User: The target is a DUF493 domain-containing protein from Sulfurimonadaceae.

Target sequence, possibly a single domain: MAATCIDADYKGEERYTKISLAYDTDEQYKEINAALAKIHEEHKLDRSVYLTTGSNGRKIIVVEYHDDYDREAGEIFEKLMKMLKIEQCNL

Starting binder: GVRVILKDAEKEDRKGRPYSYLLVRILSNGTEIASFKQPNSKETRNDLKSVTQTPNSDDTATLTIIFKSDTEEREYLFTVPKGSLTVIRQ

Structure prediction before any mutation:
Amino acid sequence: MAATCIDADYKGEERYTKISLAYDTDEQYKEINAALAKIHEEHKLDRSVYLTTGSNGRKIIVVEYHDDYDREAGEIFEKLMKMLKIEQCNL
Amino acid sequence: GVRVILKDAEKEDRKGRPYSYLLVRILSNGTEIASFKQPNSKETRNDLKSVTQTPNSDDTATLTIIFKSDTEEREYLFTVPKGSLTVIRQ
């Protein structure tokens, strides 16, 4: 089945940044994990990655940063948006 | 065997303010193969719900660690060798 776009969300709090990437297909899952691996090579920051399910039953990969990485996490979010072509996918 | 060790921890941020987290370490035969941190604040606290192993078709298993709060479940997945599983809360 054709998939919708990967959706991204960013939530920042003091000493806590949460990036949520909602997806539908195994291909999207693989794309997200490949992008996250590349990000970790570039930014070697302590992080945790987990799966969760949104209120609509949609699968979400979450990446968390738990220190004063606010600026770095914002940069990482922008890179992920570009790598996963999230804004462009509407077409 | 595989050991999952949970420990409450504290460190200082860049401004010298303390913050707390739950450190989760995953050891295989004494060697740490993975670790991650859980937020440990009043508003975002997630409690350990389960730690399970599911055998894969090869000589590995999928280790699933689930934390739960009133609002969410978080599922952490790791590939580990097949074997015993021990969970330790320090």

Advisor: All structures and binding effects here are model predictions, not experimental findings.

User: How is binding affected by R74Y?

Advisor: Very negatively, in the prediction. The binder's Arg74, on strand 6, lies against the target's Tyr50, hydrogen bonds to it and forms a salt bridge with Glu64. With tyrosine, the model cannot place the binder reliably. A ring could still pack, but it has no charge to offer Glu64, which may explain the loss. The starting design remains the template, the best so far.

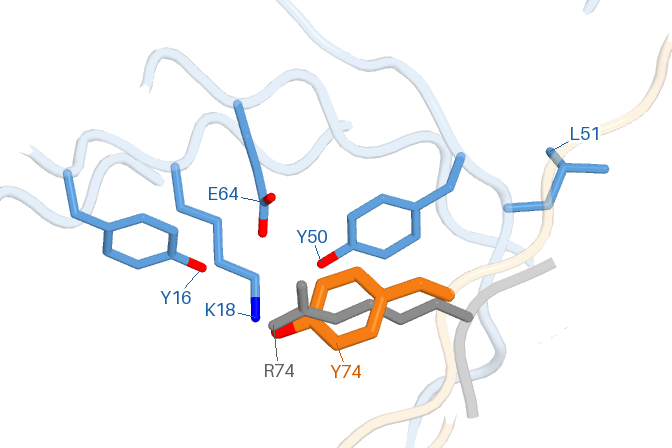
R74Y overlaid on the earlier pose, with the old side chain gray, the new one orange and target residues, including Tyr50 and Glu64, blue. The close-ups each come from a single predicted structure, whose polar contacts are dashed; the text counts only contacts that most of the models share.

User: Following Y19V and Y76I, how does the binder compare with the template?

Advisor: It is predicted to bind far worse. The binder's Tyr19, on strand 2, rests against the target's Arg15 and hydrogen bonds to Asp67, while Tyr76, on strand 6, covers the target's Val49 and Tyr50. No dependable binding mode remains. The branched replacements probably lack the reach and flat surface of the rings, though the blame cannot be divided between them.

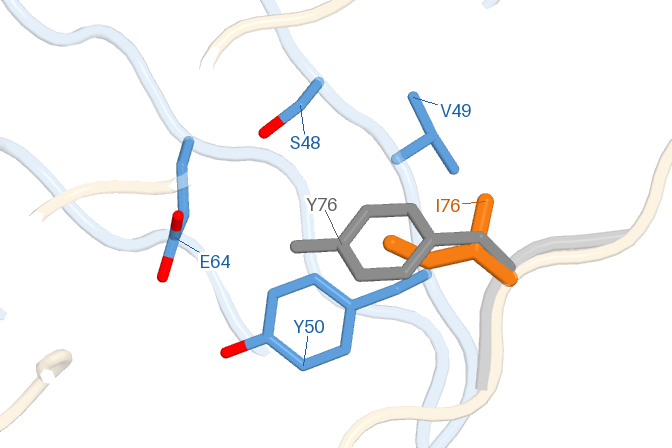
Y76I overlaid on the earlier pose, near the target's Ser48, Val49 and Tyr50.

User: If D13R and E72W were made, would binding suffer?

Advisor: Yes, the model expects it to suffer badly. The binder's Asp13, on strand 1, forms a salt bridge with the target's Arg15, despite sitting near the like-charged Glu14. Glu72, on strand 6, only grazes the target's Lys18 and Tyr50. The mutant's placement is uncertain. Arginine might repel Arg15 and tryptophan might crowd its site, but this design does not separate the two.

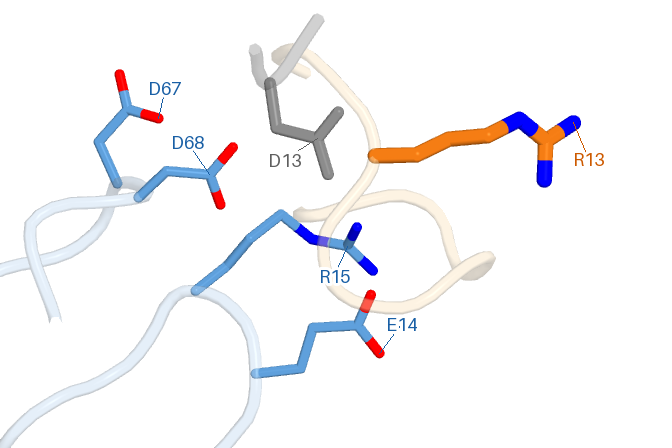
D13R overlaid on the earlier pose, near the target's Glu14 and Arg15.

User: What does K37F do to binding?

Advisor: It weakens predicted binding greatly. The binder's Lys37, on strand 3, pairs with the target's Asp46, and with phenylalanine no convincing complex emerges. A nonpolar ring is plausibly a poor neighbor for an acid that had a positive partner.

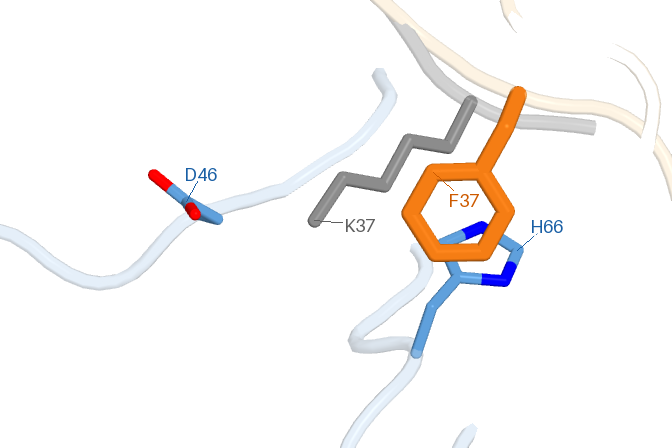
K37F beside the target's Asp46 and His66.

User: After P18E, how does the binder compare with the template?

Advisor: It binds worse in the model, with no clear pose. The binder's Pro18, on strand 2, only brushes the target's Arg15, so lost contacts explain little. Proline's rigidity may help position the neighboring Arg17 and Tyr19, which both engage the target.

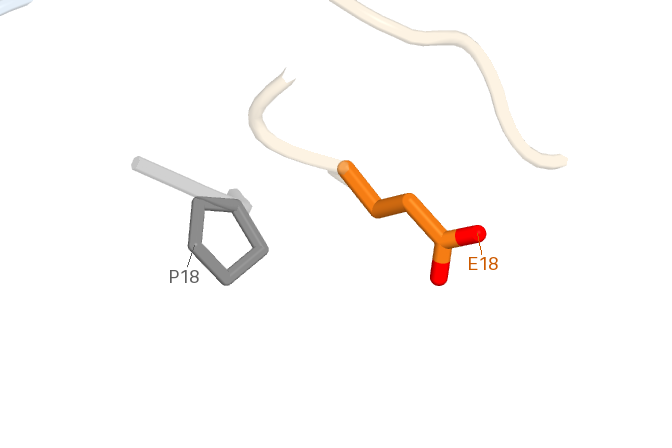
P18E, with no target residue close enough to be drawn.

User: Would binding suffer with E72K?

Advisor: Yes, the predicted loss is large. The binder's Glu72 makes only glancing contact with the target's Lys18 and Tyr50, yet lysine here leaves the pose unresolved. A positive charge near Lys18 may be repelled, so even a lightly touching residue could matter.

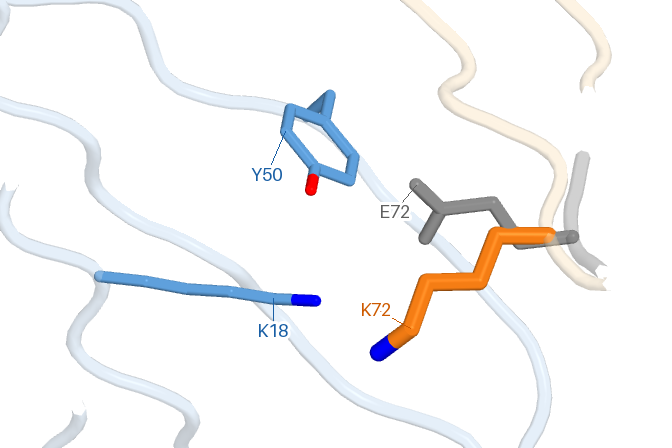
E72K overlaid on the earlier pose, near the target's Lys18 and Tyr50.

User: How is binding affected by R14H?

Advisor: It isn't, really, according to the prediction. The binder's Arg14, in a loop, holds the target's Asp68 through a salt bridge, packing and backbone hydrogen bonds. His14 instead lies against the target's Glu14 and Arg15. The binder's Arg17 loses both its salt bridge to Glu14 and its unfavorable closeness to Arg15, and Pro39 leaves the target's His66. These changes may roughly cancel. The template keeps arginine.

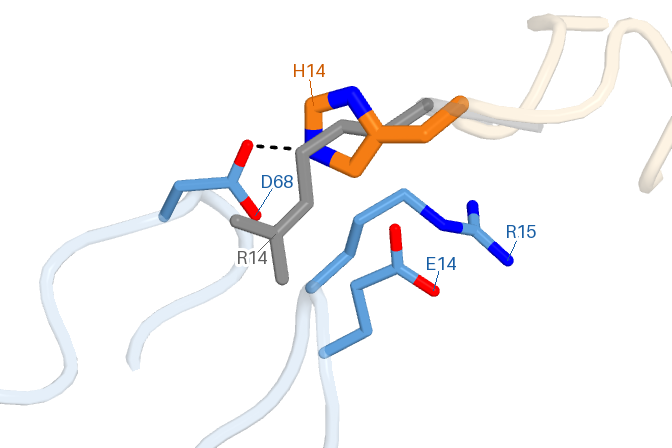
R14H, with the old binder overlaid on the new pose, near the target's Glu14, Arg15 and Asp68.

User: Following D59G, how does the binder measure up to the template?

Advisor: It is predicted to bind better. Position 59, on the binder's strand 5, has no lasting contact with the target as either residue, so contacts do not explain the gain. An effect on the binder's own shape or charge is possible. This design becomes the template.

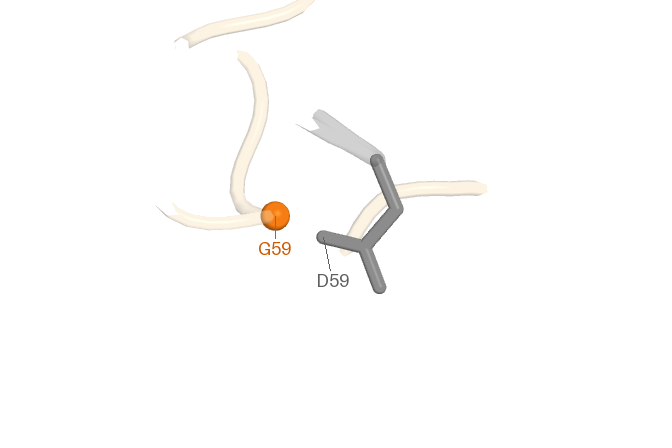
D59G, with no target residue within drawing range.

User: If K37N and L77E were made, would binding suffer?

Advisor: Yes, computed binding falls sharply. In the new template, the binder's Lys37 bridges to the target's Asp67, leans on His66 and makes a backbone hydrogen bond to Ser48. Asn37 packs against His66 and hydrogen bonds to it, but loses the other two links. On the binder's strand 6, Leu77 packs against the target's Leu51, whereas Glu77 merely skims Tyr29. A charge pair and a hydrophobic contact disappear together, and either could be responsible.

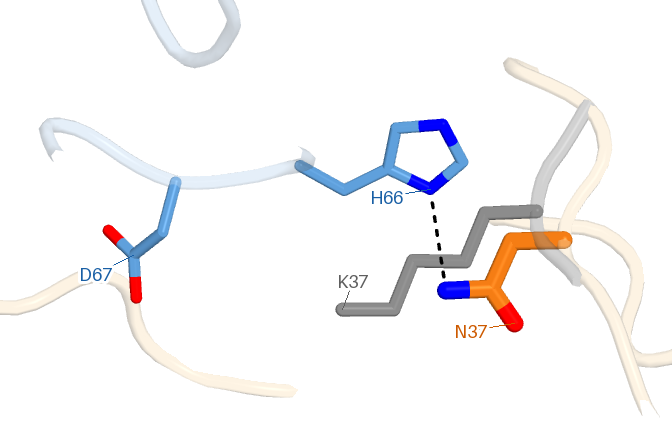
K37N beside the target's His66 and Asp67.

User: How does R74V affect binding?

Advisor: Very negatively, the model suggests, and it finds no reliable pose. The binder's Arg74 lies along the target's Tyr50 and pairs with Glu64, although it is also near the positive Lys18. Valine would remove that repulsion, but like tyrosine it cannot form the salt bridge, and it offers Tyr50 less surface.

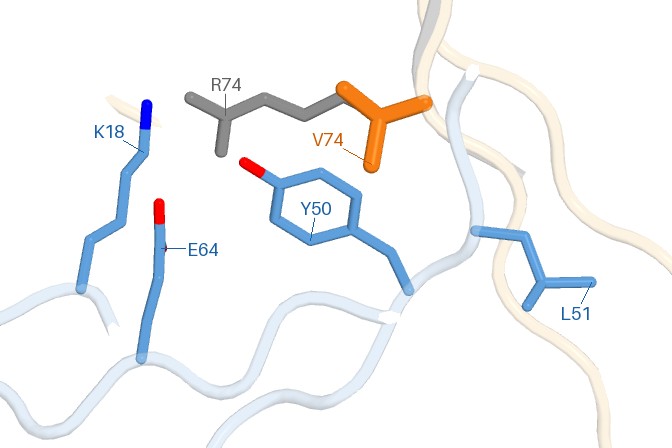
R74V overlaid on the earlier pose, near the target's Lys18, Tyr50 and Glu64.

User: With A34G, how does the binder compare with the template?

Advisor: Its predicted binding is better. Neither alanine nor glycine at this position on the binder's strand 3 touches the target consistently, so the cause is unclear. Extra backbone freedom might help the strand settle. Gly34 joins Gly59 in the template.

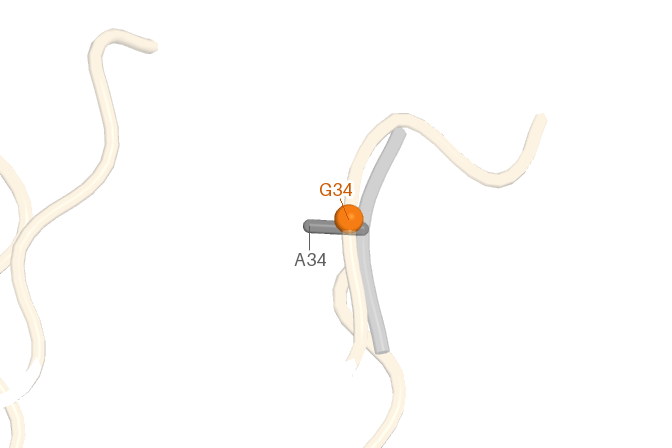
A34G, with no target residue near enough to show.

User: Would R14F make binding suffer?

Advisor: Yes, binding is expected to weaken. In this template, the binder's Arg14 forms salt bridges with the target's Asp68 and Asp70 and hydrogen bonds to the Asp68 backbone. Phe14 rests against the target's Glu14 instead, and the binder shifts. Its Asp13 and Tyr19 lose their contacts with the target's Arg15, and its Lys37 loses a salt bridge to Asp46. Removing the charge seems to unsettle more than the loop.

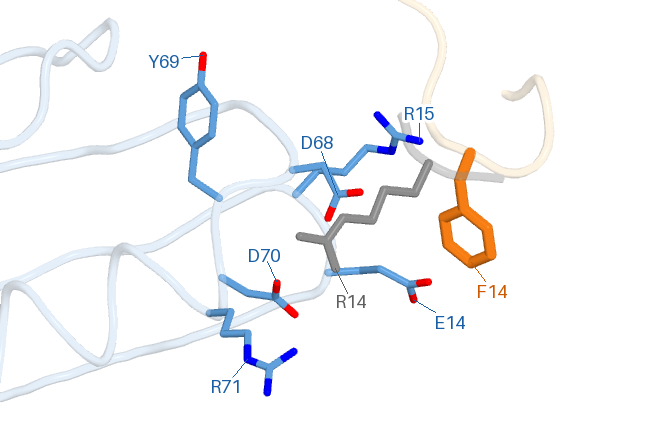
R14F among target residues including Glu14, Asp68 and Asp70.

User: How is binding affected by R14N?

Advisor: Negatively, in the model. The binder's Asn14 gives up arginine's links to the target's Asp68 and Asp70 and hardly reaches Glu14. It is probably too short and lacks the charge. Histidine was tolerated earlier, but on a template where arginine bridged only Asp68, so there may now be more to lose.

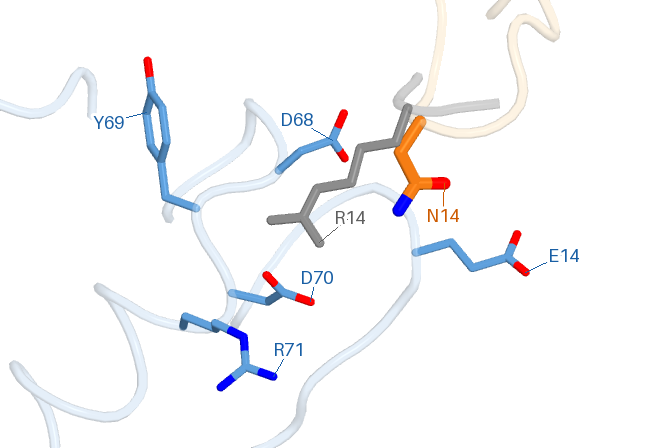
R14N near the target's Glu14, Asp68 and Asp70.

User: Following L23K and N46H, how does the binder compare with the template?

Advisor: It is computed to bind better. On the binder's strand 2, Leu23 has no regular target contact, while Lys23 just reaches the target's Asp46, perhaps adding mild attraction. The binder's own position 46, in a loop, makes no persistent contact either way. Elsewhere, the binder's Pro39 gains packing against the target's Tyr16 and His66, and Glu72 gains a hydrogen bond to Thr52. The binder's Asp13 loses its salt bridge to Arg15, and Arg14 its bond to the Asp68 backbone. Neither mutation can be credited alone, and both enter the template.

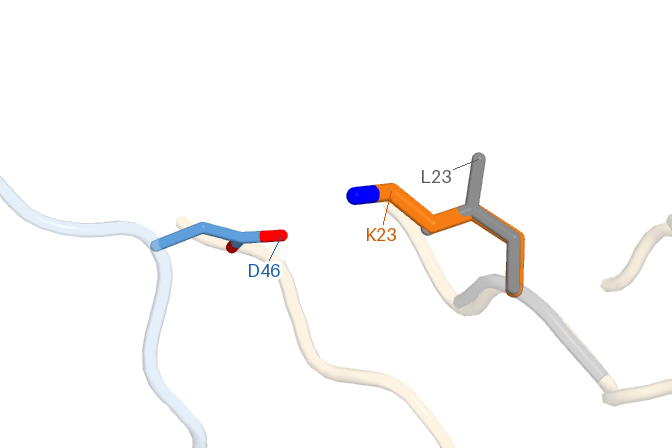
L23K beside the target's Asp46.

User: If G34A and H46A were made, would binding suffer?

Advisor: Yes, the prediction is weaker binding. Neither binder position holds a target contact before or after. The binder's Asp13 and Arg14 recover the links just lost, but Asp13 trades one like-charged target neighbor, Glu14, for another, Asp68. The binder's Arg74 moves away from the target's Lys18 and loses its hydrogen bond to Tyr50. These mixed changes give no clear explanation. Undoing the earlier glycine gain may contribute, but H46A could too.

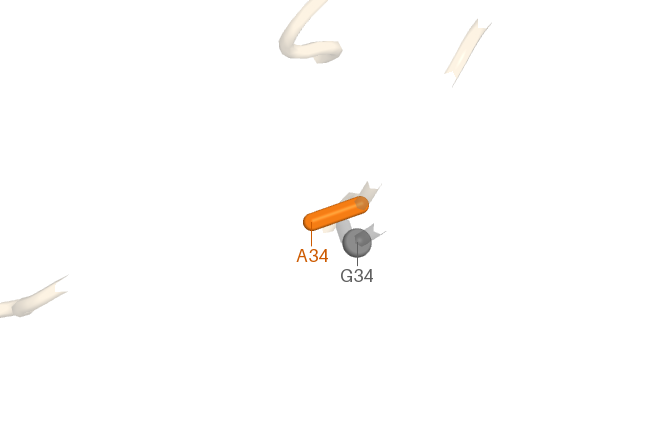
G34A, with no target residue close enough to appear.

User: What do Y19E and R74L do to binding?

Advisor: They lower predicted binding drastically, leaving no trustworthy pose. The binder's Tyr19 packs against the target's Arg15, and Arg74 engages the target's Tyr50 and Glu64. Glutamate removes the ring, and leucine can supply neither a side-chain hydrogen bond nor a salt bridge. The result fits the other Arg74 replacements, though Y19E may share the blame.

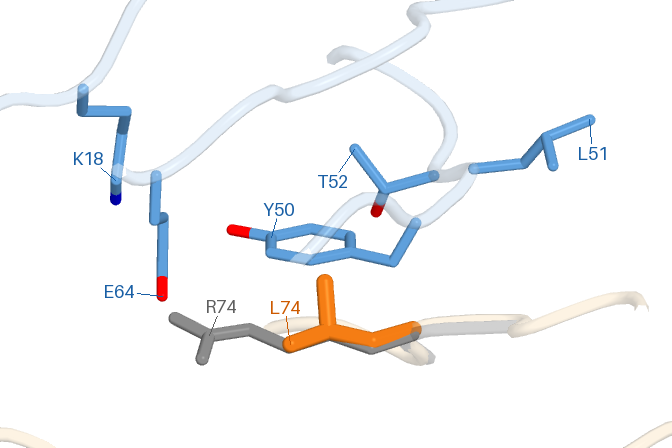
R74L overlaid on the earlier pose, near the target's Lys18, Tyr50 and Glu64.

User: After E75V, how does the binder compare with the template?

Advisor: It binds comparably in the model. Glu75, on the binder's strand 6, makes a backbone-to-backbone hydrogen bond with the target's Leu51, and Val75 preserves it. That bond needs no particular side chain, which likely explains the tolerance. The template keeps glutamate.

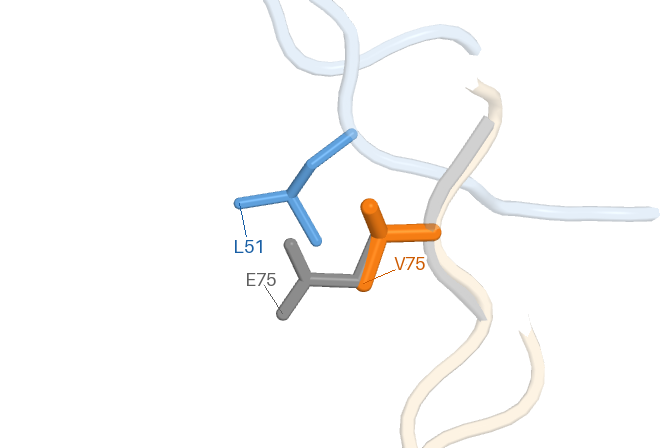
E75V beside the target's Leu51.

User: Which design is best overall?

Advisor: The one carrying L23K, A34G, N46H and D59G. It is predicted to bind far better than the start, with a confidently modelled interface.

Final binder: GVRVILKDAEKEDRKGRPYSYLKVRILSNGTEIGSFKQPNSKETRHDLKSVTQTPNSDGTATLTIIFKSDTEEREYLFTVPKGSLTVIRQ

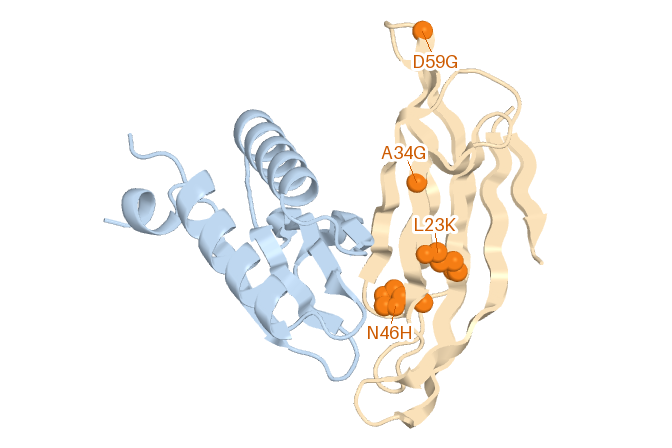
The final complex, with the target pale blue, the binder pale orange and side chains that differ from the start as orange spheres.

User: What does this target want from a binder?

Advisor: The predictions favor a strand laid along the target's Val49 to Thr52, held by backbone hydrogen bonds from binder positions 73 and 75, with position 75 accepting glutamate or valine. The best-supported side chain is Arg74, which both covers the target's Tyr50 and pairs with Glu64. The binder's Tyr76 and Leu77 add aromatic and hydrophobic packing, and Tyr19 lays a ring against the target's Arg15, though these three were only changed in pairs with other mutations.

The target's acidic loops appear to favor long, positive side chains: the binder's Lys37 for Asp46 and Asp67, Lys11 for Asp67, Arg14 for Asp68 and Asp70, and Arg17 for Glu14. The binder's Pro39 adds compact packing against the target's Tyr16 and His66.

The predictions argue against uncharged residues at binder positions 37 and 74, phenylalanine or asparagine at 14, lysine at 72 and glutamate in place of Pro18. They favor keeping the central contacts and exploring positions with little or no target contact, where all the predicted gains arise.